# Side-chain preferences of a minibinder for a bacterial HNH domain-containing protein

The target is a bacterial HNH domain-containing protein.

Target sequence: MQCGLCQREMENLTVHHLIPKQKDGAKGPKVDICSACHRQVHALFDNARLAQELNTVEKLQEEPQMKKFLAWVRKQKPDKRIKVNR

Starting binder sequence: SEEEEDEAELARLMPPEEEERYLANGEEAADRLLKLLPDDDEELIMAAGTLLAADDPRKKRRALVKIMRKLRR

This is the structural model for those sequences.
């Protein structure tokens, strides 16, 4: 499965709600992303900023801090080799 | 507080000028530190990513503590 943010091929993905608390009749938008990207999103940004400024995949990918992380993490080894028992 | 604990831990792990260098040059620091370990540790990759990417020095220090515990002991 391909991560929606870093685009690496992953065995498992998590669900990120692009709008953390939006429920006006329909469910809010979601994206499937790897655990590293999901944790990094919440390490860098609070929920208010995510909901107001970073509520699409494109906005997250263009945010300067996240952009640096994504460019860097794509150079690292694929998830499958990181997860192998050693 | 956690911020004070992280500052104290870094003071035990490295000289203050070395700490300042890592905080000022996050991308170079992350790349250098990863060369010292097998590069298949996902927890280390996440911490190095925060050190490189975050604007907040408190987050950088927290990440640096995690990395240094794996490197220097």
């Amino acid at each position: 499965m391909q991560c929606g943010l870093c685009q690496r091929e992953m065995e498992n993905l998590t669900v990120h709600h692009l709008i953390p608390k939006q429920k006006d009749g329909a469910k809010g938008p979601k994206v499937d992303i790897c655990s590293a990207c999901h944790r990094q999103v919440h390490a860098l940004f609070d929920n208010a900023r995510l909901a107001q400024e970073l509520n699409t995949v494109e906005k997250l990918q263009e945010e300067p801090q996240m952009k640096k992380f994504l460019a860097w993490v794509r150079k690292q080894k694929p998830d499958k080799r990181i997860k192998v028992n050693r | 507080s956690e911020e004070e604990e992280d500052e104290a831990e870094l003071a035990r792990l490295m000289p203050p000028e070395e700490e300042e260098r890592y905080l000022a040059n996050g991308e170079e620091a992350a790349d250098r530190l990863l060369k010292l370990l097998p590069d298949d540790d996902e927890e280390l990759i996440m911490a190095a990513g925060t050190l490189l990417a975050a604007d907040d020095p408190r987050k950088k220090r927290r990440a640096l503590v995690k990395i240094m515990r794996k490197l220097r002991r």

All structures and binding outcomes described here are computed predictions, and experimental measurements could differ from them.

## 1. Lys59Asp

The Lys59Asp variant is predicted to fall far short of the starting design, which serves as the baseline. Lys59, in binder helix 5, hydrogen bonds to the backbone of target Ala43 and Leu44. With aspartate, the binder cannot be placed reliably on the target. Lysine can donate hydrogen bonds to backbone carbonyls, whereas the shorter, negatively charged aspartate cannot, which probably accounts for the loss. Lys59 is retained.

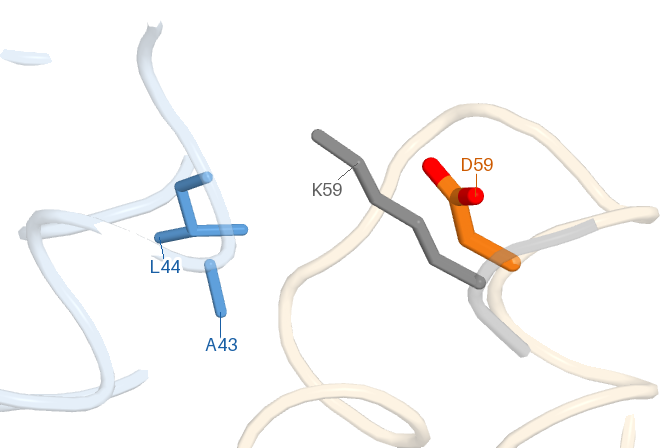
Lys59Asp beside target Ala43 and Leu44, with the old side chain in gray, the new one in orange and target residues in blue. Throughout, dashed lines are the polar contacts of just the one model drawn; the text counts only contacts that most of the models share.

## 2. Thr50Gln

If Thr50Gln is made, the binder is expected to bind the target far worse. Thr50 lies in binder helix 4 and hydrogen bonds to target Gln40, while the variant yields no dependable bound structure. Glutamine can also form hydrogen bonds, so the likely difficulty is geometric: its longer side chain may not fit where the compact threonine meets its partner. The baseline stands.

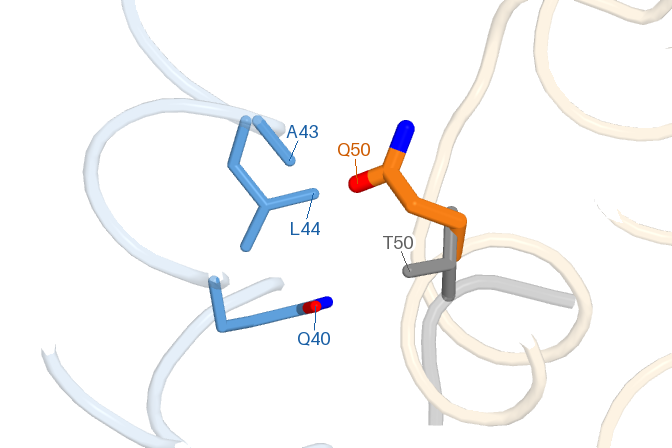
Thr50Gln with target Gln40, Ala43 and Leu44.

## 3. Ile45Phe

In the model, Ile45Phe makes the binder adhere more strongly to the target. Ile45, in binder helix 4, rests against target Trp72 alone. Phenylalanine keeps that contact and extends to target Ala36, Val73, Gln76 and Arg81. Elsewhere, binder Glu42 gains packing and a salt bridge with target Arg39, and the backbone of binder Ala53 hydrogen bonds to target Lys68.

The broad aromatic ring appears to fill a partly hydrophobic recess that isoleucine leaves open. This variant becomes the baseline.

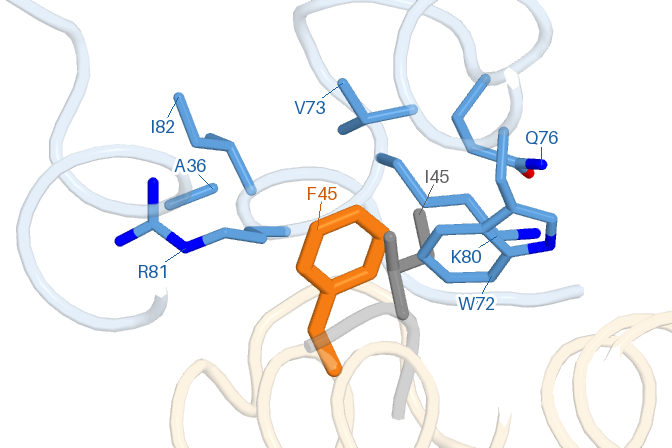
Ile45Phe among target residues including Ala36, Trp72, Val73, Gln76 and Arg81.

## 4. Leu52Phe

When Leu52Phe is modeled, the complex is destabilized relative to the new baseline. At this position in binder helix 4, both leucine and phenylalanine lie against target Lys68 and Trp72. Binder Lys59 gains a hydrogen bond to the backbone of target Ala43, but the backbone of binder Ala53 loses its bond to target Lys68. The ring reaches no new partner, and its bulk may shift the helix unfavorably. The change is not kept.

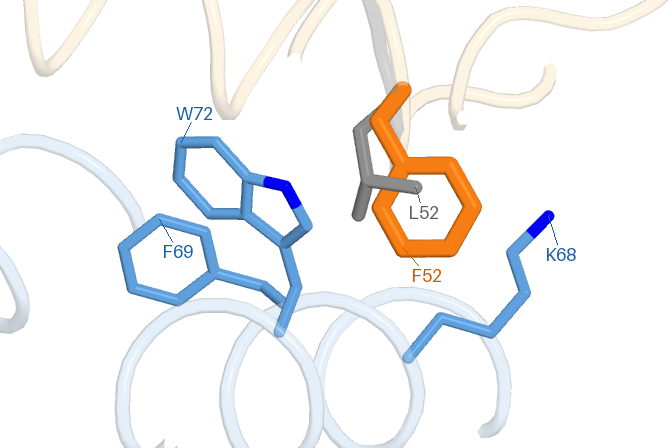
Leu52Phe with target Lys68, Phe69 and Trp72.

## 5. Met46Asn

If the binder undergoes Met46Asn, its complex with the target is predicted to form more readily. Met46, in binder helix 4, contacts target Ala36, Arg39 and Gln40, and its own backbone hydrogen bonds to Gln40. Asparagine confines the packing to Arg39 and bonds instead to the target backbone at Gln40. Binder Glu27 now touches target Trp72, while binder Phe45 loses contact with target Arg81 and binder Ala53 loses its backbone bond to target Lys68.

A short amide may suit these polar neighbors better than a long, flexible nonpolar chain. The baseline is now Ile45Phe/Met46Asn.

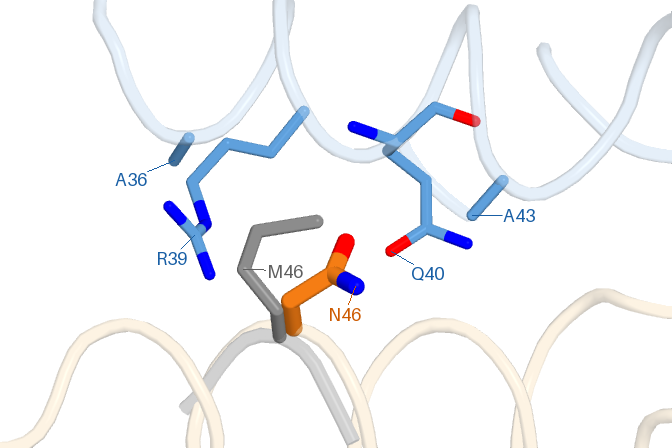
Met46Asn with target Ala36, Arg39, Gln40 and Ala43.

## 6. Leu52Phe with Asn46 present

For Leu52Phe on this updated baseline, predicted binding deteriorates. Phenylalanine preserves leucine's contacts with target Lys68 and Trp72 and adds a bond from its backbone to Lys68. Binder Asp39 gains a salt bridge with target Arg81, binder Asn46 moves its hydrogen bond from target Gln40 to Ala36, and binder Glu27 no longer rests on Trp72.

The same outcome in two backgrounds suggests that the ring fits poorly here, even when extra polar contacts accompany it. The baseline is unchanged.

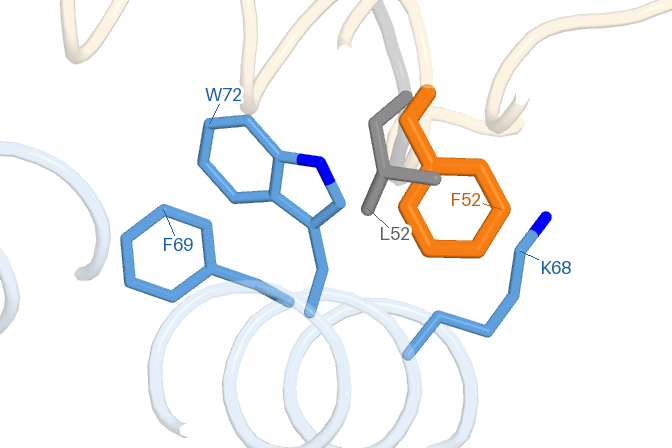
Leu52Phe in the Asn46 background, with target Lys68, Phe69 and Trp72.

## 7. Gly49Ala

The Gly49Ala variant is computed to perform much like the baseline. Gly49, in binder helix 4, only grazes target Gln40, Phe69 and Trp72, whereas alanine's methyl group meets both aromatic rings. The backbone of binder Ala53 regains its bond to target Lys68, while binder Asn46 loses its bond to the backbone of target Gln40. There seems to be room for a methyl group, with gains and losses perhaps canceling. Gly49 is retained.

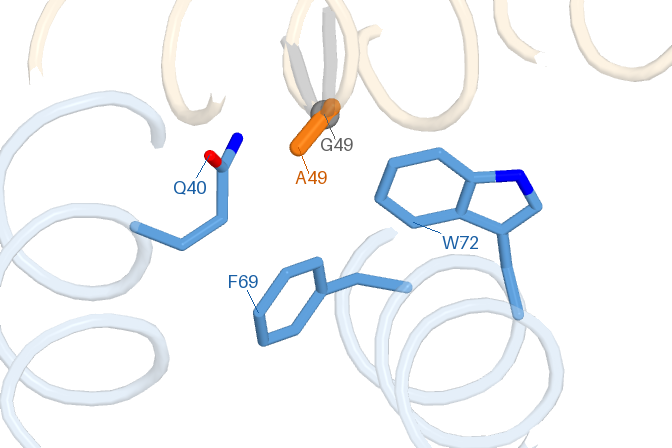
Gly49Ala with target Gln40, Phe69 and Trp72.

## 8. Glu27Gln

If Glu27Gln is made, the binder is expected to bind about equally well. Glu27, in binder helix 3, lies against target Trp72 and forms a salt bridge with target Lys75. Neutral glutamine gives up both and merely brushes Lys75, while the hydrogen bond from binder Asn46 moves along the target backbone from Gln40 to Ala36. The salt bridge apparently contributes little, as is common when water competes for charged groups. Glu27 stays.

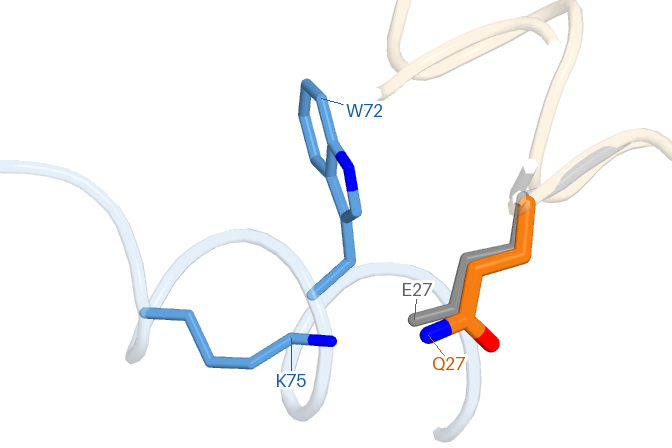
Glu27Gln with target Trp72 and Lys75.

## 9. Ala30Glu

Ala30Glu leaves the binder with a far weaker predicted hold on the target. Ala30, in binder helix 3, sits against target Trp72. Glutamate maintains that contact and forms a salt bridge with target Lys75, but binder Glu27 loses its interactions with both residues, and binder Asp31 loses its hydrogen bond to Trp72. New contacts from binder Leu37 to Trp72 and from binder Asn46 to target Ala36 do not compensate.

A larger, charged side chain probably disrupts the close fit around the tryptophan. Ala30 is retained.

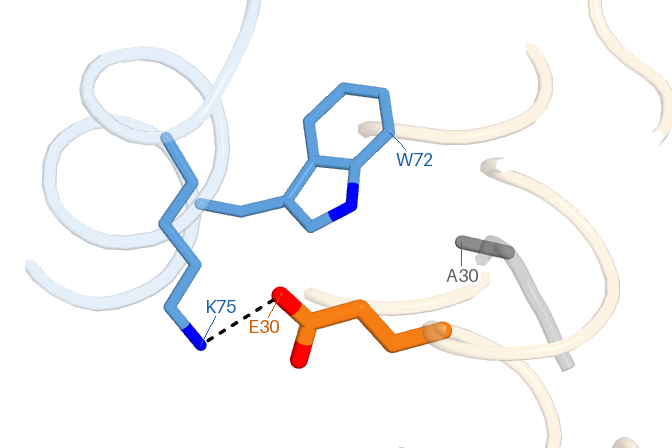
Ala30Glu with target Trp72 and Lys75.

## 10. Ala54Tyr

When Ala54Tyr is modeled, the complex is strongly destabilized. Ala54, in the binder loop after helix 4, makes only glancing contact with target Leu44 and Gln65. Tyrosine settles against Leu44, but binder Leu52 parts from target Lys68 and binder Glu27 from target Trp72. Binder Asn46 switches its hydrogen bond from target Gln40 to Ala36, and binder Leu34 reaches target Gln76. Such scattered shifts suggest that the large ring alters how the whole binder sits. The change is set aside.

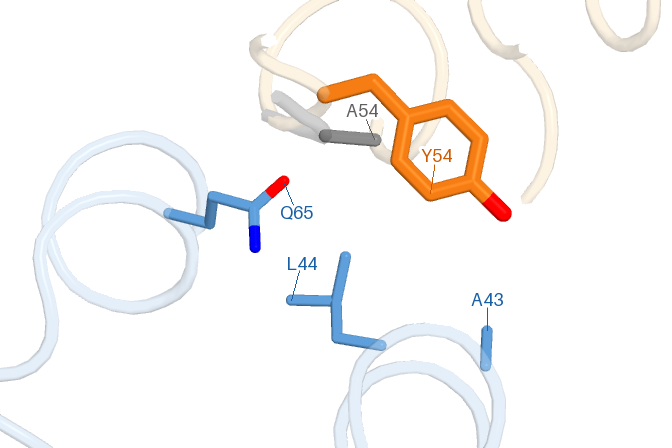
Ala54Tyr with target Ala43, Leu44 and Gln65.

## 11. Leu52Glu

If the binder undergoes Leu52Glu, the complex is predicted to form far less readily. Leucine covers parts of target Lys68 and Trp72, whereas the glutamate variant has no trustworthy binding arrangement. Although glutamate could in principle pair with the lysine, this site seems to call for nonpolar contact, and burying a carboxylate against the tryptophan would probably be costly. The baseline stands.

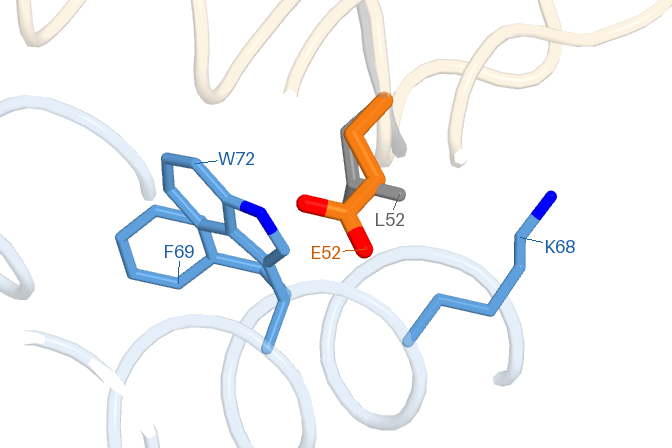
Leu52Glu, superimposed on the baseline's bound structure, with target Lys68, Phe69 and Trp72.

## 12. Asp55Glu

For the Asp55Glu variant, predicted binding remains essentially unchanged. Asp55, in the binder loop between helices 4 and 5, touches target Gln65, hydrogen bonds to it through the binder backbone, and forms a salt bridge with target Lys68. Glutamate preserves the Gln65 interactions but loses the salt bridge, while binder Asp40 gains contact with target Lys83. The backbone bond, which either residue can supply, may matter more than the charge pair. Asp55 is kept.

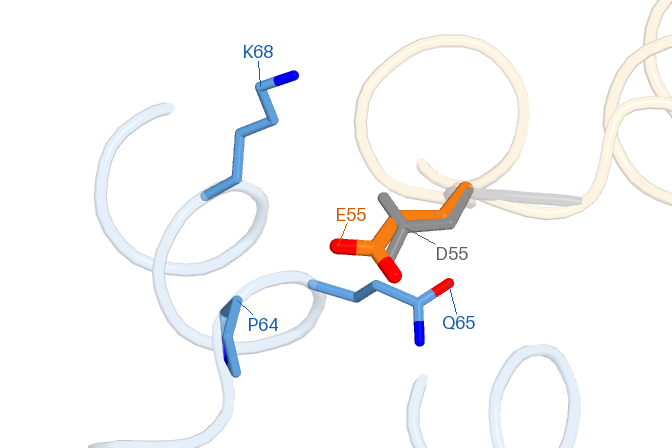
Asp55Glu with target Pro64, Gln65 and Lys68.

## 13. Ala53Leu

The Ala53Leu variant is predicted to underperform the baseline by a wide margin. Ala53, at the end of binder helix 4, fits against target Phe69. With leucine, no well-defined complex emerges, so its contacts cannot be described. Since both side chains are nonpolar, size is the likely cause: the space beside Phe69 may admit a methyl group and little more. Ala53 is retained.

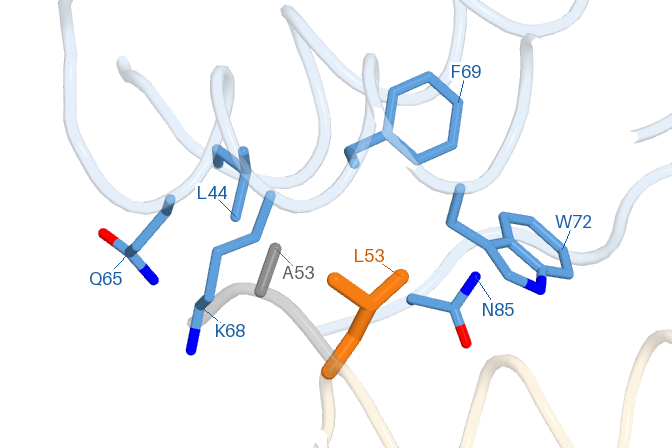
Ala53Leu among target residues including Leu44, Gln65, Lys68, Phe69 and Trp72.

## 14. Leu52Val

If Leu52Val is made, the binder is expected to bind the target better. Valine keeps the contact with target Trp72 and gives up leucine's contact with target Lys68, with no other interactions gained or lost. The contacts alone do not explain the improvement. Together with the phenylalanine and glutamate variants, however, it suggests that a compact nonpolar side chain lets helix 4 seat with less crowding. The baseline becomes Ile45Phe/Met46Asn/Leu52Val.

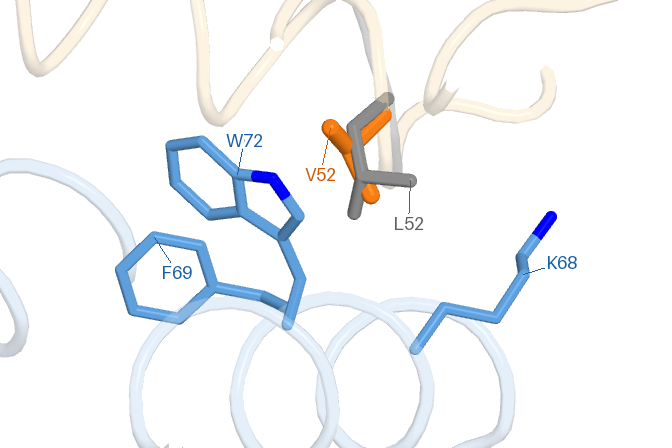
Leu52Val with target Lys68, Phe69 and Trp72.

## 15. Leu37Val

In the model, Leu37Val leaves the binder's hold on the target about the same. Position 37 lies in the binder loop between helices 3 and 4, where neither leucine nor valine makes persistent contact with the target. A conservative change here presumably has little influence on the interface. Leu37 stays.

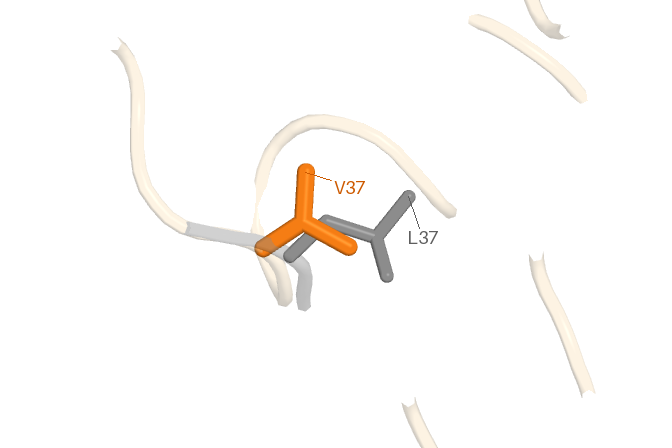
Leu37Val, with no target residue near enough to be drawn.

## 16. Val52Tyr

When Val52Tyr is modeled, the complex loses stability. Valine contacts only target Trp72, while tyrosine also leans on target Lys68 and bonds to it through the binder backbone. Binder Ala53 shifts from target Leu44 to Lys68, and binder Lys59 gains packing against Leu44. Meanwhile, binder Asp55 loses its salt bridge with Lys68, and binder Glu27 its contact with Trp72. As with phenylalanine, the ring appears to fit only by displacing its neighbors. Val52 is retained.

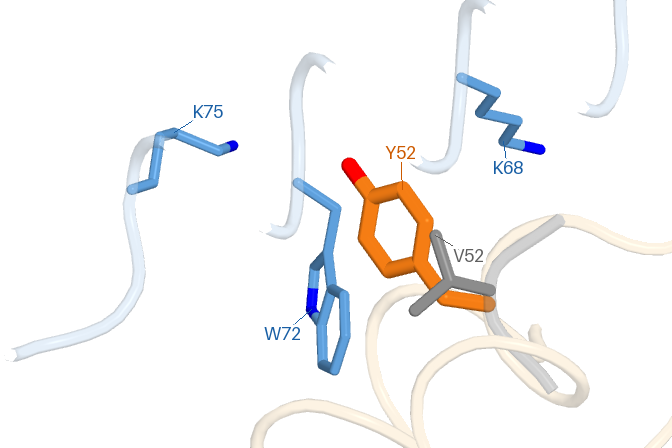
Val52Tyr with target Lys68, Trp72 and Lys75.

## 17. Glu43Asn

If the binder undergoes Glu43Asn, the complex is predicted to form about as readily as before. Glu43, in binder helix 4, scarcely reaches target Arg39, whereas asparagine hydrogen bonds to it. The new bond may simply offset the loss of a loose attraction between opposite charges. The change is not carried forward.

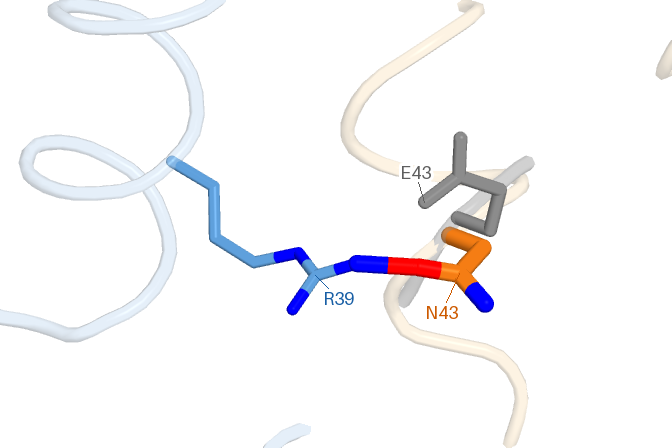
Glu43Asn with target Arg39.

## The final design and what the predictions favor

The best design of the series is Ile45Phe/Met46Asn/Leu52Val. It is predicted to bind far better than the starting design, and its interface is modeled with confidence.

Final binder sequence: SEEEEDEAELARLMPPEEEERYLANGEEAADRLLKLLPDDDEELFNAAGTLVAADDPRKKRRALVKIMRKLRR

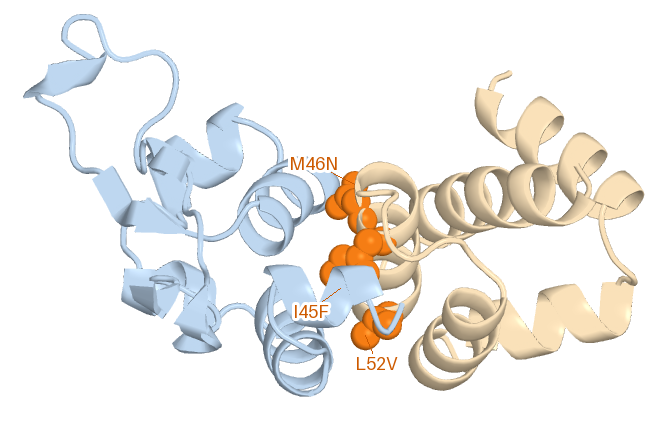
The whole final complex, with the target in pale blue, the binder in pale orange and the side chains changed by Ile45Phe/Met46Asn/Leu52Val as orange spheres.

The predictions favor a binder that surrounds target Trp72 with closely fitting nonpolar side chains. Binder Ala30, Leu34, Phe45, Ala48 and Val52 provide this surface, and Asp31 adds a hydrogen bond. The preferred size depends on the position. An aromatic ring suits position 45, where it also reaches target Ala36, Val73 and Gln76. Position 52 does best with compact valine, and positions 30 and 53 favor alanine, the latter beside target Leu44 and Phe69.

Around this core, the favored polar residues are binder Asn46 and Thr50, short side chains that engage target Gln40, and Lys59, a long hydrogen bond donor to the backbone of target Leu44. Binder Glu42 pairs with target Arg39, although no variant tests it directly. Binder positions 27, 37, 43, 49 and 55 tolerate the modest changes examined.

The predictions disfavor aromatic rings or glutamate at binder position 52, glutamate at 30, glutamine at 50, bulky residues at 53 and 54, and aspartate at 59. On this target, an added contact or salt bridge appears to be worth little if it disturbs the surrounding fit.